The target is a phage transcriptional activator of the RinA family, from Succiniclasticum.

Target sequence: MGAVELLKQAYYIDVRIDNKLEQMEALNALATKATTTFGNEPVSGTRDVHKREETICKIVDLQNEINADIDSLVDLKRELRKTIESIPNVDYRTVLELRYLNFRKWEEIAVTMGYRLRNVHYIHDKAIEYLDGEKE

Starting binder: MSEVIEKFAKAYEYIKEVAEEVAKTNGELAEDLRTILRLADRLLLRYVKSYEENGGDPMFYLLAPVLIYVADKIVSYLRSR

Predicted structure:
């Protein structure tokens, strides 16, 4: 696995957590809405009970998945920090830290470092080249 | 119910403050805690929006795993001292 793919794994986990949080919110809203509708009508049959139970199970599953993803994210970021800290060039470290540990957008990185966006991408490419050469 | 959730959110804020103070003395722990607290802040933001829009506390259960994880990291740090 190349350096870019390894560095991206932390971001992928972070996005996955956010997506699961969004899914959990949607499922929770559905469970609440179904209960409200149910209370305004005659008691419905077994189908509605099973659907509500199924929704709650999905919420619990997502909670467990999010917890596991948090563990993975913390561990992975620790490993990435060690890798980035081994880089002697300050600009290389700064770009990689802002991008892959702090999940900043390229435009934000450019503003923070006082560089043009094109120069940030150049520094990033050089930092990746350094890491790919070091993995030998 | 609202009072219980308000107290839980307050306790979360105190744990966050303790984590920030501990982070001042340990840079590696600071990065771990920063990761977790960024996620916790997203959970808190979603909780506030849900409370304002729906008047309920549907996201309360999402904060507990994060608070436990933060507490575990803080305890681990204190034990390693």
């Amino acid at each position: 696995m190349g350096a870019v793919e390894l560095l991206k794994q932390a971001y992928y986990i972070d996005v996955r957590i956010d997506n699961k949080l969004e899914q959990m919110e949607a499922l929770n809203a559905l469970a609440t809405k179904a209960t409200t509708t149910f209370g305004n009508e005659p008691v419905s049959g077994t189908r509605d009970v099973h659907k509500r139970e199924e929704t709650i199970c999905k919420i619990v599953d997502l909670q467990n998945e999010i917890n596991a993803d948090i563990d993975s994210l913390v561990d992975l970021k620790r490993e990435l920090r060690k890798t980035i800290e081994s880089i002697p060039n300050v600009d290389y470290r700064t770009v990689l830290e802002l991008r892959y540990l702090n999940f900043r957008k390229w435009e934000e990185i450019a503003v923070t470092m006082g560089y043009r966006l094109r120069n940030v991408h150049y520094i990033h490419d050089k930092a990746i080249e350094y890491l790919d050469g070091e993995k030998e | 119910m609202s009072e219980v959730i308000e107290k839980f959110a307050k306790a979360y804020e105190y744990i966050k403050e303790v984590a920030e103070e501990v982070a001042k003395t340990n840079g590696e722990l600071a990065e771990d805690l920063r990761t977790i607290l960024r996620l916790a802040d997203r959970l808190l933001l979603r909780y506030v929006k849900s409370y304002e829009e729906n008047g309920g506390d549907p996201m309360f259960y999402l904060l507990a795993p994060v608070l436990i994880y933060v507490a575990d990291k803080i305890v681990s740090y204190l034990r390693s001292r």

Every structure and binding effect described here is computed, not measured.

Trial 1 makes the substitution S50->E in the binder's second helix, where the serine has no consistent contact with the target. The modelled interface improves, and this design replaces the starting binder as the reference. The new glutamate sits near target E25, a pairing of like charges that does not explain the gain. Glutamate generally suits a helix better than serine does, so the benefit may lie within the binder itself.

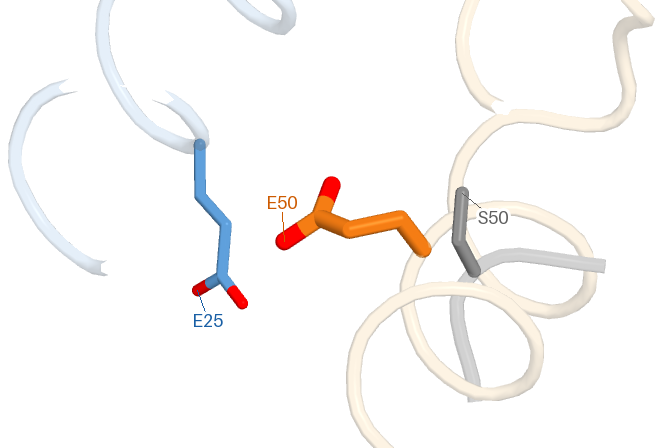
S50->E beside target E25, with the old side chain in gray, the new one in orange and the target in blue. The close-ups each come from a single predicted structure, whose polar contacts are dashed; the discussion ignores those that don't recur across predictions.

Trial 2 tries P65->E in the third helix, where the proline rests against target Q63. This is predicted to weaken binding sharply, and the reference stays as it is. The variant cannot be placed on the target with confidence. A compact, nonpolar ring probably fits this spot better than a longer, charged side chain that needs water or a partner.

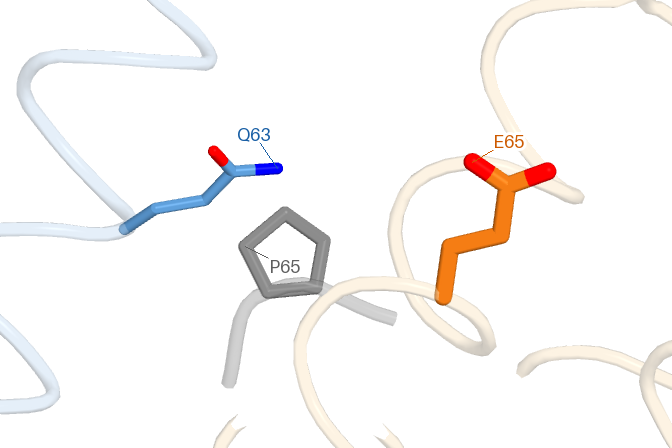
P65->E near target Q63, with the variant overlaid on the earlier pose.

Trial 3 introduces Y61->R, also in the third helix, replacing a tyrosine that only grazes target Q63. The result is a much poorer predicted binder with no reliable placement, and it is dropped. So faint a contact hardly accounts for the loss, though the aromatic ring may support the binder's own structure.

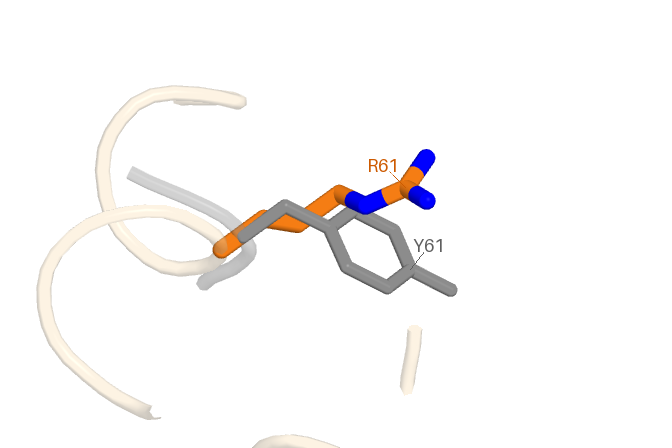
Y61->R, with the variant overlaid on the earlier pose.

In trial 4 the substitution is Y69->T. This third-helix tyrosine lies against target N67, I70 and D71 and hydrogen-bonds to D71. The modelled interface deteriorates, so the tyrosine stays. Threonine only brushes target Q63 and N67, while binder D32 loses its salt bridge to target R81 and binder L39 comes away from target I70. Although threonine also has a hydroxyl, it seems to lack the reach and broad surface this position needs.

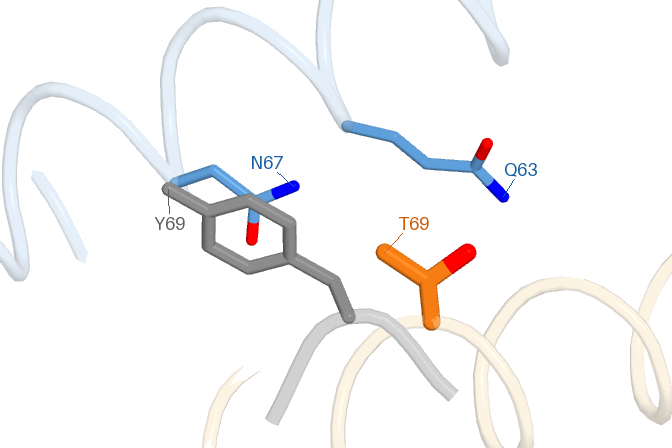
Y69->T near target Q63 and N67, with the old binder overlaid on the new pose.

Trial 5 combines D32->S and V66->A. The aspartate, in the second helix, touches target V74 and forms salt bridges with R78 and R81, while the valine, in the third, leans on target Q63. The pair is computed to be strongly unfavorable and is discarded. No dependable pose emerges. Removing a charge partner for the arginines could be responsible, as could shrinking the valine, and this trial cannot separate the two.

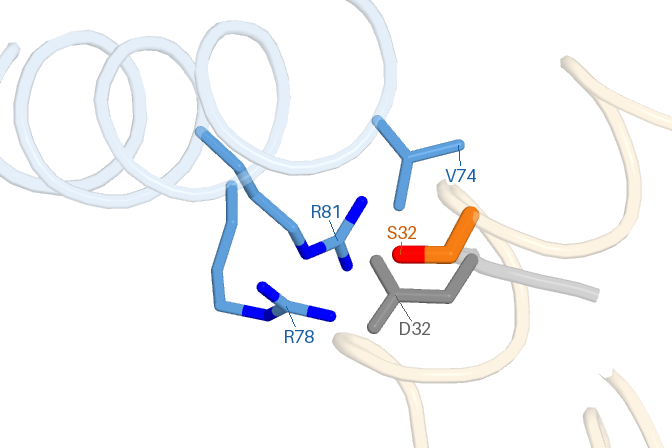
D32->S with target V74, R78 and R81.

Trial 6 makes two substitutions in the third helix, L62->A and K73->Y. The leucine contacts target M24, N28 and I59, with a backbone hydrogen bond to Q63, and the lysine forms a salt bridge with target D71. Together they are predicted to strengthen binding, and both enter the reference.

The binder shifts on the target. Its A62 sits against target Q63, and its Y73 lightly touches target V74 and R78. In the second helix, binder L43 now reaches target I66, and binder Y47 settles onto target L21 and M24. The smaller residue at 62 may let that helix move closer, although neither substitution can be credited alone.

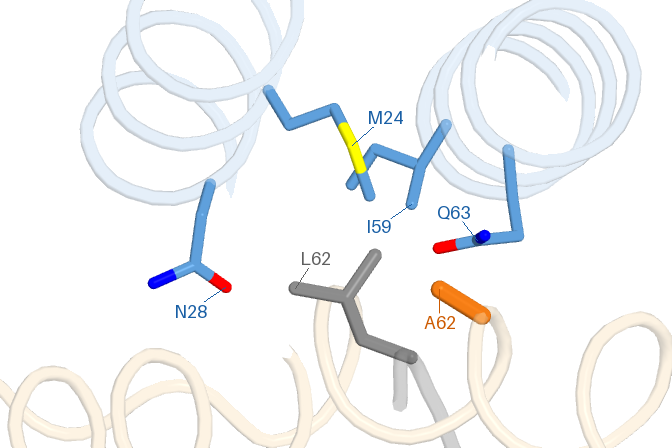
L62->A among target M24, N28, I59 and Q63.

Trial 7 tests T35->W, at a second-helix position that makes only light contact with target V74 and K77. The modelled interface deteriorates badly, and the threonine is retained. With tryptophan, the binder finds no convincing position on the target. Light contact need not mean spare room, and the large indole ring probably crowds the place where the helices meet.

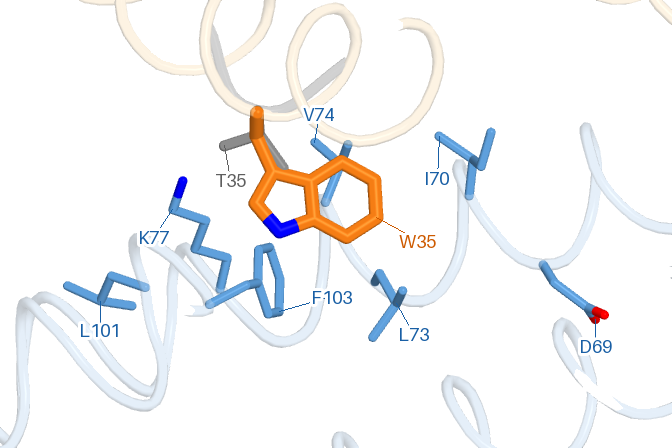
T35->W overlaid on the earlier pose, with target D69, I70, L73, V74, K77, L101 and F103.

Trial 8 pairs Y47->F with E50->D in the second helix. The tyrosine covers target L21 and M24 and hydrogen-bonds to Q63, and the glutamate lies near target E25. This variant is a far poorer predicted binder, so the reference is unchanged. Its placement is uncertain. Phenylalanine lacks the hydroxyl needed for that hydrogen bond, and aspartate is shorter and less suited to a helix than glutamate, so either could contribute.

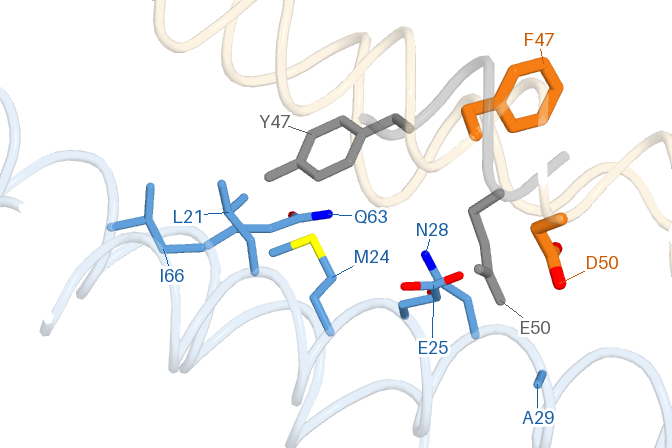
Y47->F and E50->D with target L21, M24, E25, N28, A29, Q63 and I66.

Trial 9 brings L39->H to the middle of the second helix, where the leucine nestles against target I70 and F103. Predicted binding weakens greatly, and the substitution is rejected. There is no trustworthy pose to inspect, but the leucine's partners are hydrophobic. Burying histidine's polar nitrogens among them would probably cost hydrogen bonds to water with little in return.

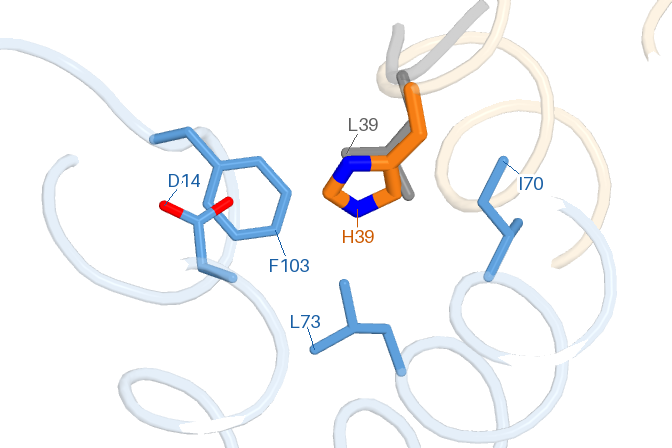
L39->H overlaid on the earlier pose, near target D14, I70, L73 and F103.

Trial 10 makes R42->K and N54->T, both in the second helix. The arginine forms salt bridges with target D14 and D18, and the asparagine just reaches target T32. The combination is computed to be favorable and becomes the reference. Lysine preserves the salt bridges, while threonine adds a hydrogen bond to target N28. That bond is a plausible source of the gain, though the substitutions are not tested separately. The target's acidic patch appears to accept either positive side chain.

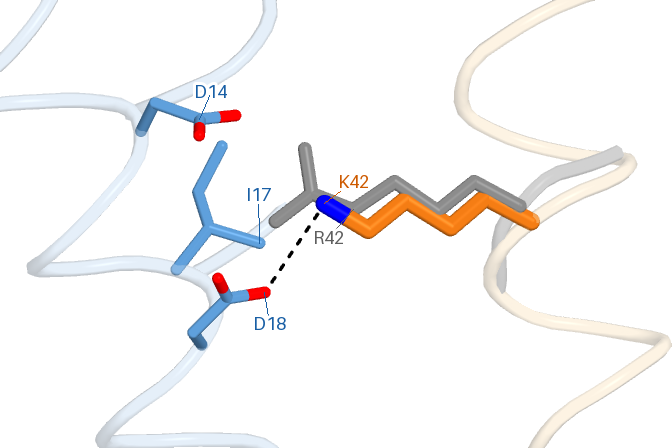
R42->K facing target D14, I17 and D18.

Trial 11 places G56->E in the loop between the second and third helices, where the glycine skims target N28 and T32. The change is predicted to weaken binding severely and is not kept. The variant has no well-defined pose. Glycine can adopt backbone angles that strain other residues, so the turn may depend on it.

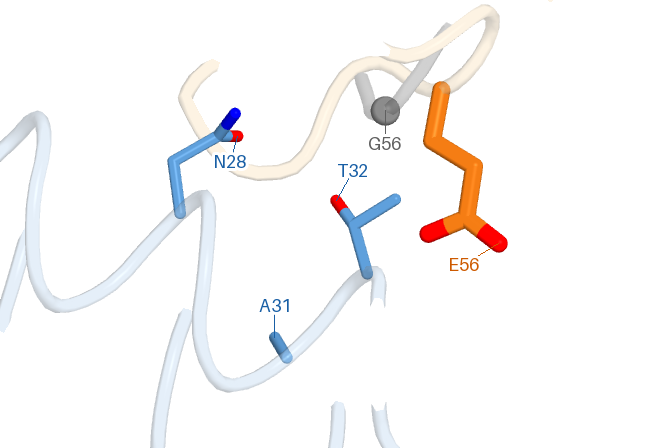
G56->E overlaid on the earlier pose, beside target N28, A31 and T32.

Trial 12 swaps one second-helix hydrophobic residue for its isomer, L43->I. The leucine contacts target L21 and I66. Here the modelled interface improves, and isoleucine joins the reference. It holds on to target L21 but no longer contacts I66. Elsewhere, binder A62 meets target M24, and binder D57 loses a salt bridge to target R52. These mixed changes offer no clear explanation, though the different branching may let the helices sit together more comfortably.

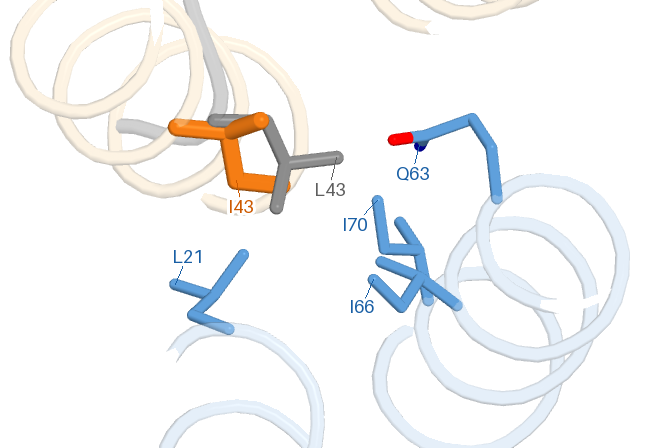
L43->I with target L21, Q63, I66 and I70.

Trial 13 combines E31->G in the second helix with P58->A near the start of the third. The glutamate lies along target R81, and the proline touches target A31. The pair is computed to be highly unfavorable, and neither is carried forward.

Binder G31 makes a backbone hydrogen bond to target R81, while binder A58 and M59 meet target M24 and E25, respectively. However, binder Y47 loses its hold on target L21, M24 and Q63. The new contacts seem a poor exchange for that anchor, and glycine may also loosen the helix.

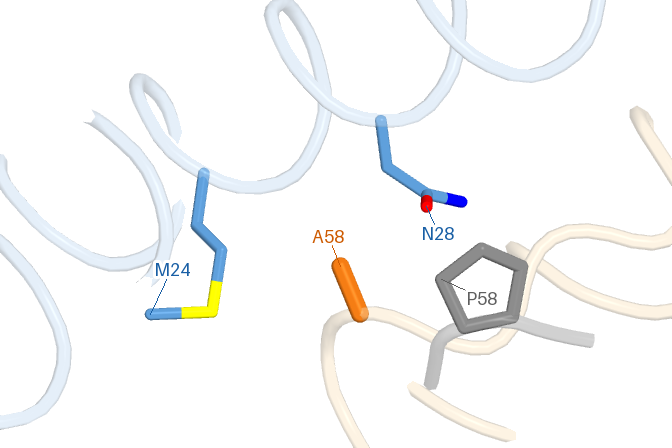
P58->A near target M24 and N28, with the old binder overlaid on the new pose.

Trial 14 changes D32->M on its own. In the current reference, this aspartate touches target V74 and pairs with R78. The variant is a poorer predicted binder, so the aspartate remains.

Methionine lies against target V74 and R78 but cannot form a salt bridge, and the binder shifts. Among other changes, binder E31 gains a salt bridge to target R81, while binder T35 leaves target V74 and binder Y47 leaves target L21. Both methionine here and serine in trial 5 remove the negative charge, which suggests that it helps position the binder.

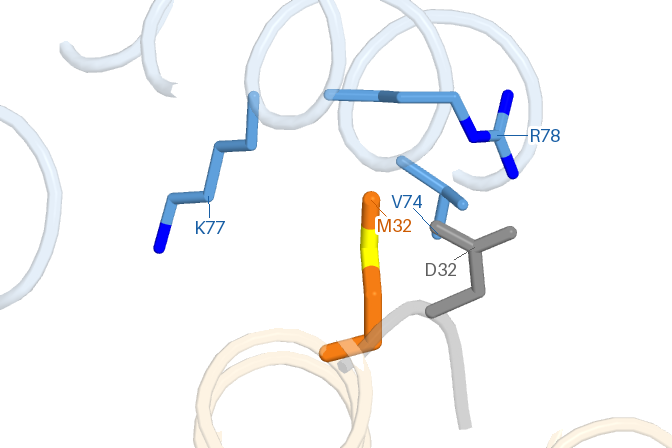
D32->M with target V74, K77 and R78.

Trial 15 tries L39->Q, with the leucine now resting on target I17 and I70. The modelled interface deteriorates markedly, and the reference keeps its leucine. As with histidine, no credible pose is found. A flexible amide fares no better than a polar ring, which points to a need for a hydrophobic side chain here.

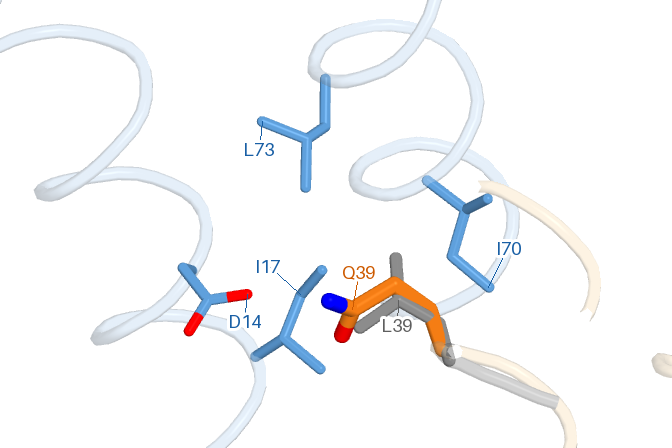
L39->Q overlaid on the earlier pose, among target D14, I17, I70 and L73.

Trial 16 applies G56->E together with Y73->K. The loop glycine is in slight contact with target N28 and T32, as the third-helix tyrosine is with target V74 and R78. Binding is predicted to be much weaker, and both are set aside.

The lysine restores the salt bridge to target D71, but binder E56 finds no stable partner. Despite some new contacts elsewhere, binder Y47 again loses target L21, M24 and Q63. Since G56->E is damaging alone, this result says little about which residue is better at 73.

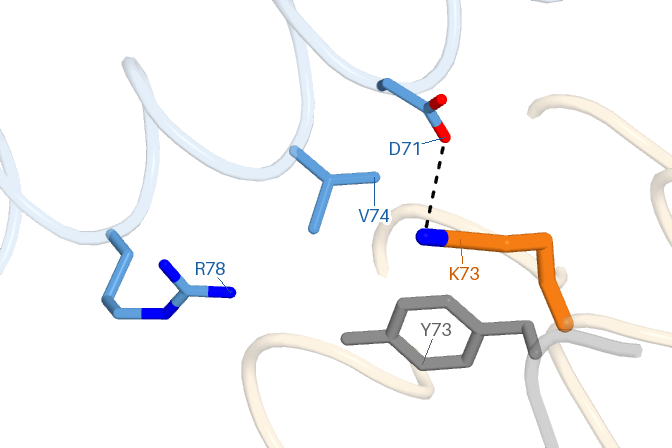
Y73->K with target D71, V74 and R78.

Trial 17 makes Y47->H and D57->E. The tyrosine contacts target L21, M24 and Q63, hydrogen-bonding to Q63, while the aspartate, at the start of the third helix, only just reaches target R52. The result is a better predicted binder, which becomes the reference.

Histidine keeps the contact with target M24 and the hydrogen bond to Q63, a bond phenylalanine could not offer. The longer glutamate forms a salt bridge with target R52. Binder P58 moves from target A31 to I56, and binder A62 leaves target M24. The gain may come from adding the salt bridge while preserving the hydrogen bond, but the individual contributions are unknown.

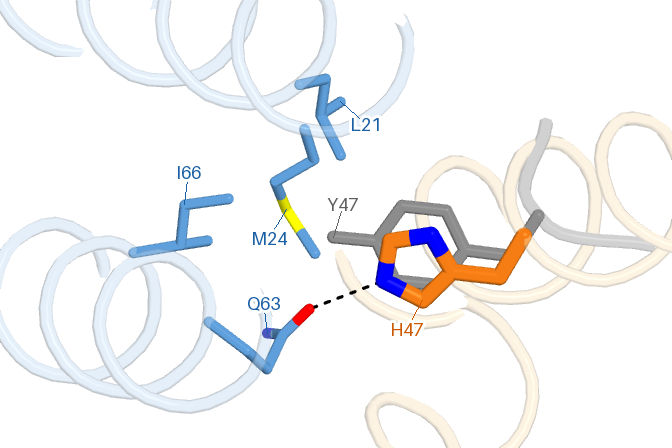
Y47->H with target L21, M24, Q63 and I66.

Trial 18 pairs H47->Q with G56->E. The histidine sits on target M24 and hydrogen-bonds to Q63, and the glycine still grazes target N28 and T32. This is computed to be very unfavorable, and the reference stands.

Glutamine makes only faint contact with target N28. Binder E56 does rest on target T32, but binder T54 loses its hydrogen bond to target N28 and binder E50 moves away from target E25. A ring may hold position 47 in place better than a flexible amide, although the loop substitution could explain the loss by itself.

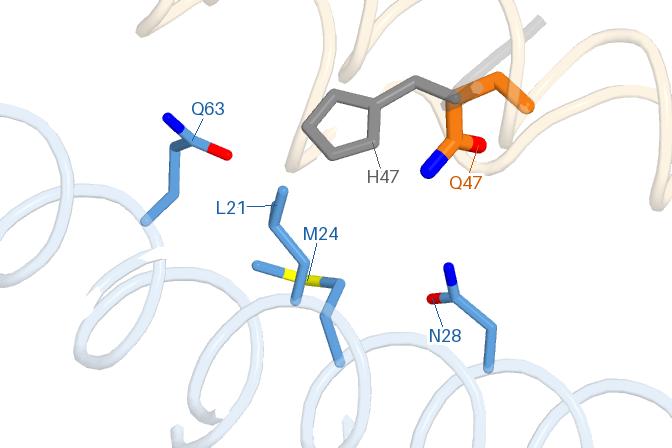
H47->Q near target L21, M24, N28 and Q63.

Trial 19 tests P58->A alone, with the proline now lying against target T55 and I56. The modelled interface deteriorates substantially, and the proline is kept. Alanine makes no lasting contact with the target, and binder P65 also loses touch with target Q63. Proline probably supplies both a contact surface and a rigid start to the third helix, which may help explain trial 13 as well.

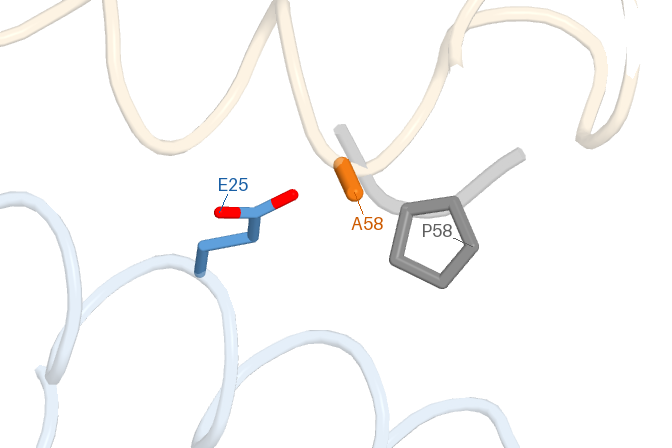
P58->A near target E25, with the old binder overlaid on the new pose.

The best design overall is the one from trial 17, carrying R42->K, L43->I, Y47->H, S50->E, N54->T, D57->E, L62->A and K73->Y. It is a far better predicted binder than the starting design, and its interface is modelled with confidence.

Final binder: MSEVIEKFAKAYEYIKEVAEEVAKTNGELAEDLRTILRLADKILLRHVKEYEETGGEPMFYALAPVLIYVADYIVSYLRSR

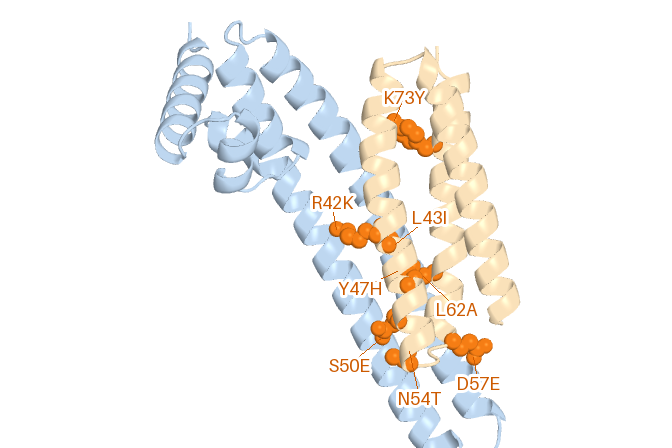
The final complex, with the target in pale blue, the binder in pale orange and side chains that differ from the start as orange spheres.

Against this target, the predictions favor a hydrophobic center on the binder's second helix, with leucine at 39 against target I17 and I70, isoleucine at 43 against target L21, and a modest side chain at 35. At binder position 47 they favor a ring that can lie on target M24 and hydrogen-bond to Q63. On the third helix, they favor tyrosine at 69, spanning target N67, I70 and D71, and the prolines at 58 and 65.

Around that center, the preferred designs match the target's charges: binder D32 faces target R78 and R81, a positive residue at 42 faces target D18, and binder E57 reaches target R52. Binder T54 adds a hydrogen bond to target N28. The support for K42, H47, T54, E57, A62 and Y73 comes from paired substitutions, so it is less certain for each alone, and E50 helps despite a nearby like charge.

The predictions argue against polar residues at binder position 39, great bulk at 35, a short side chain at 69, loss of the charge at 32 and replacement of either proline. They also favor leaving binder G56 and Y61 in place, however little these seem to touch the target.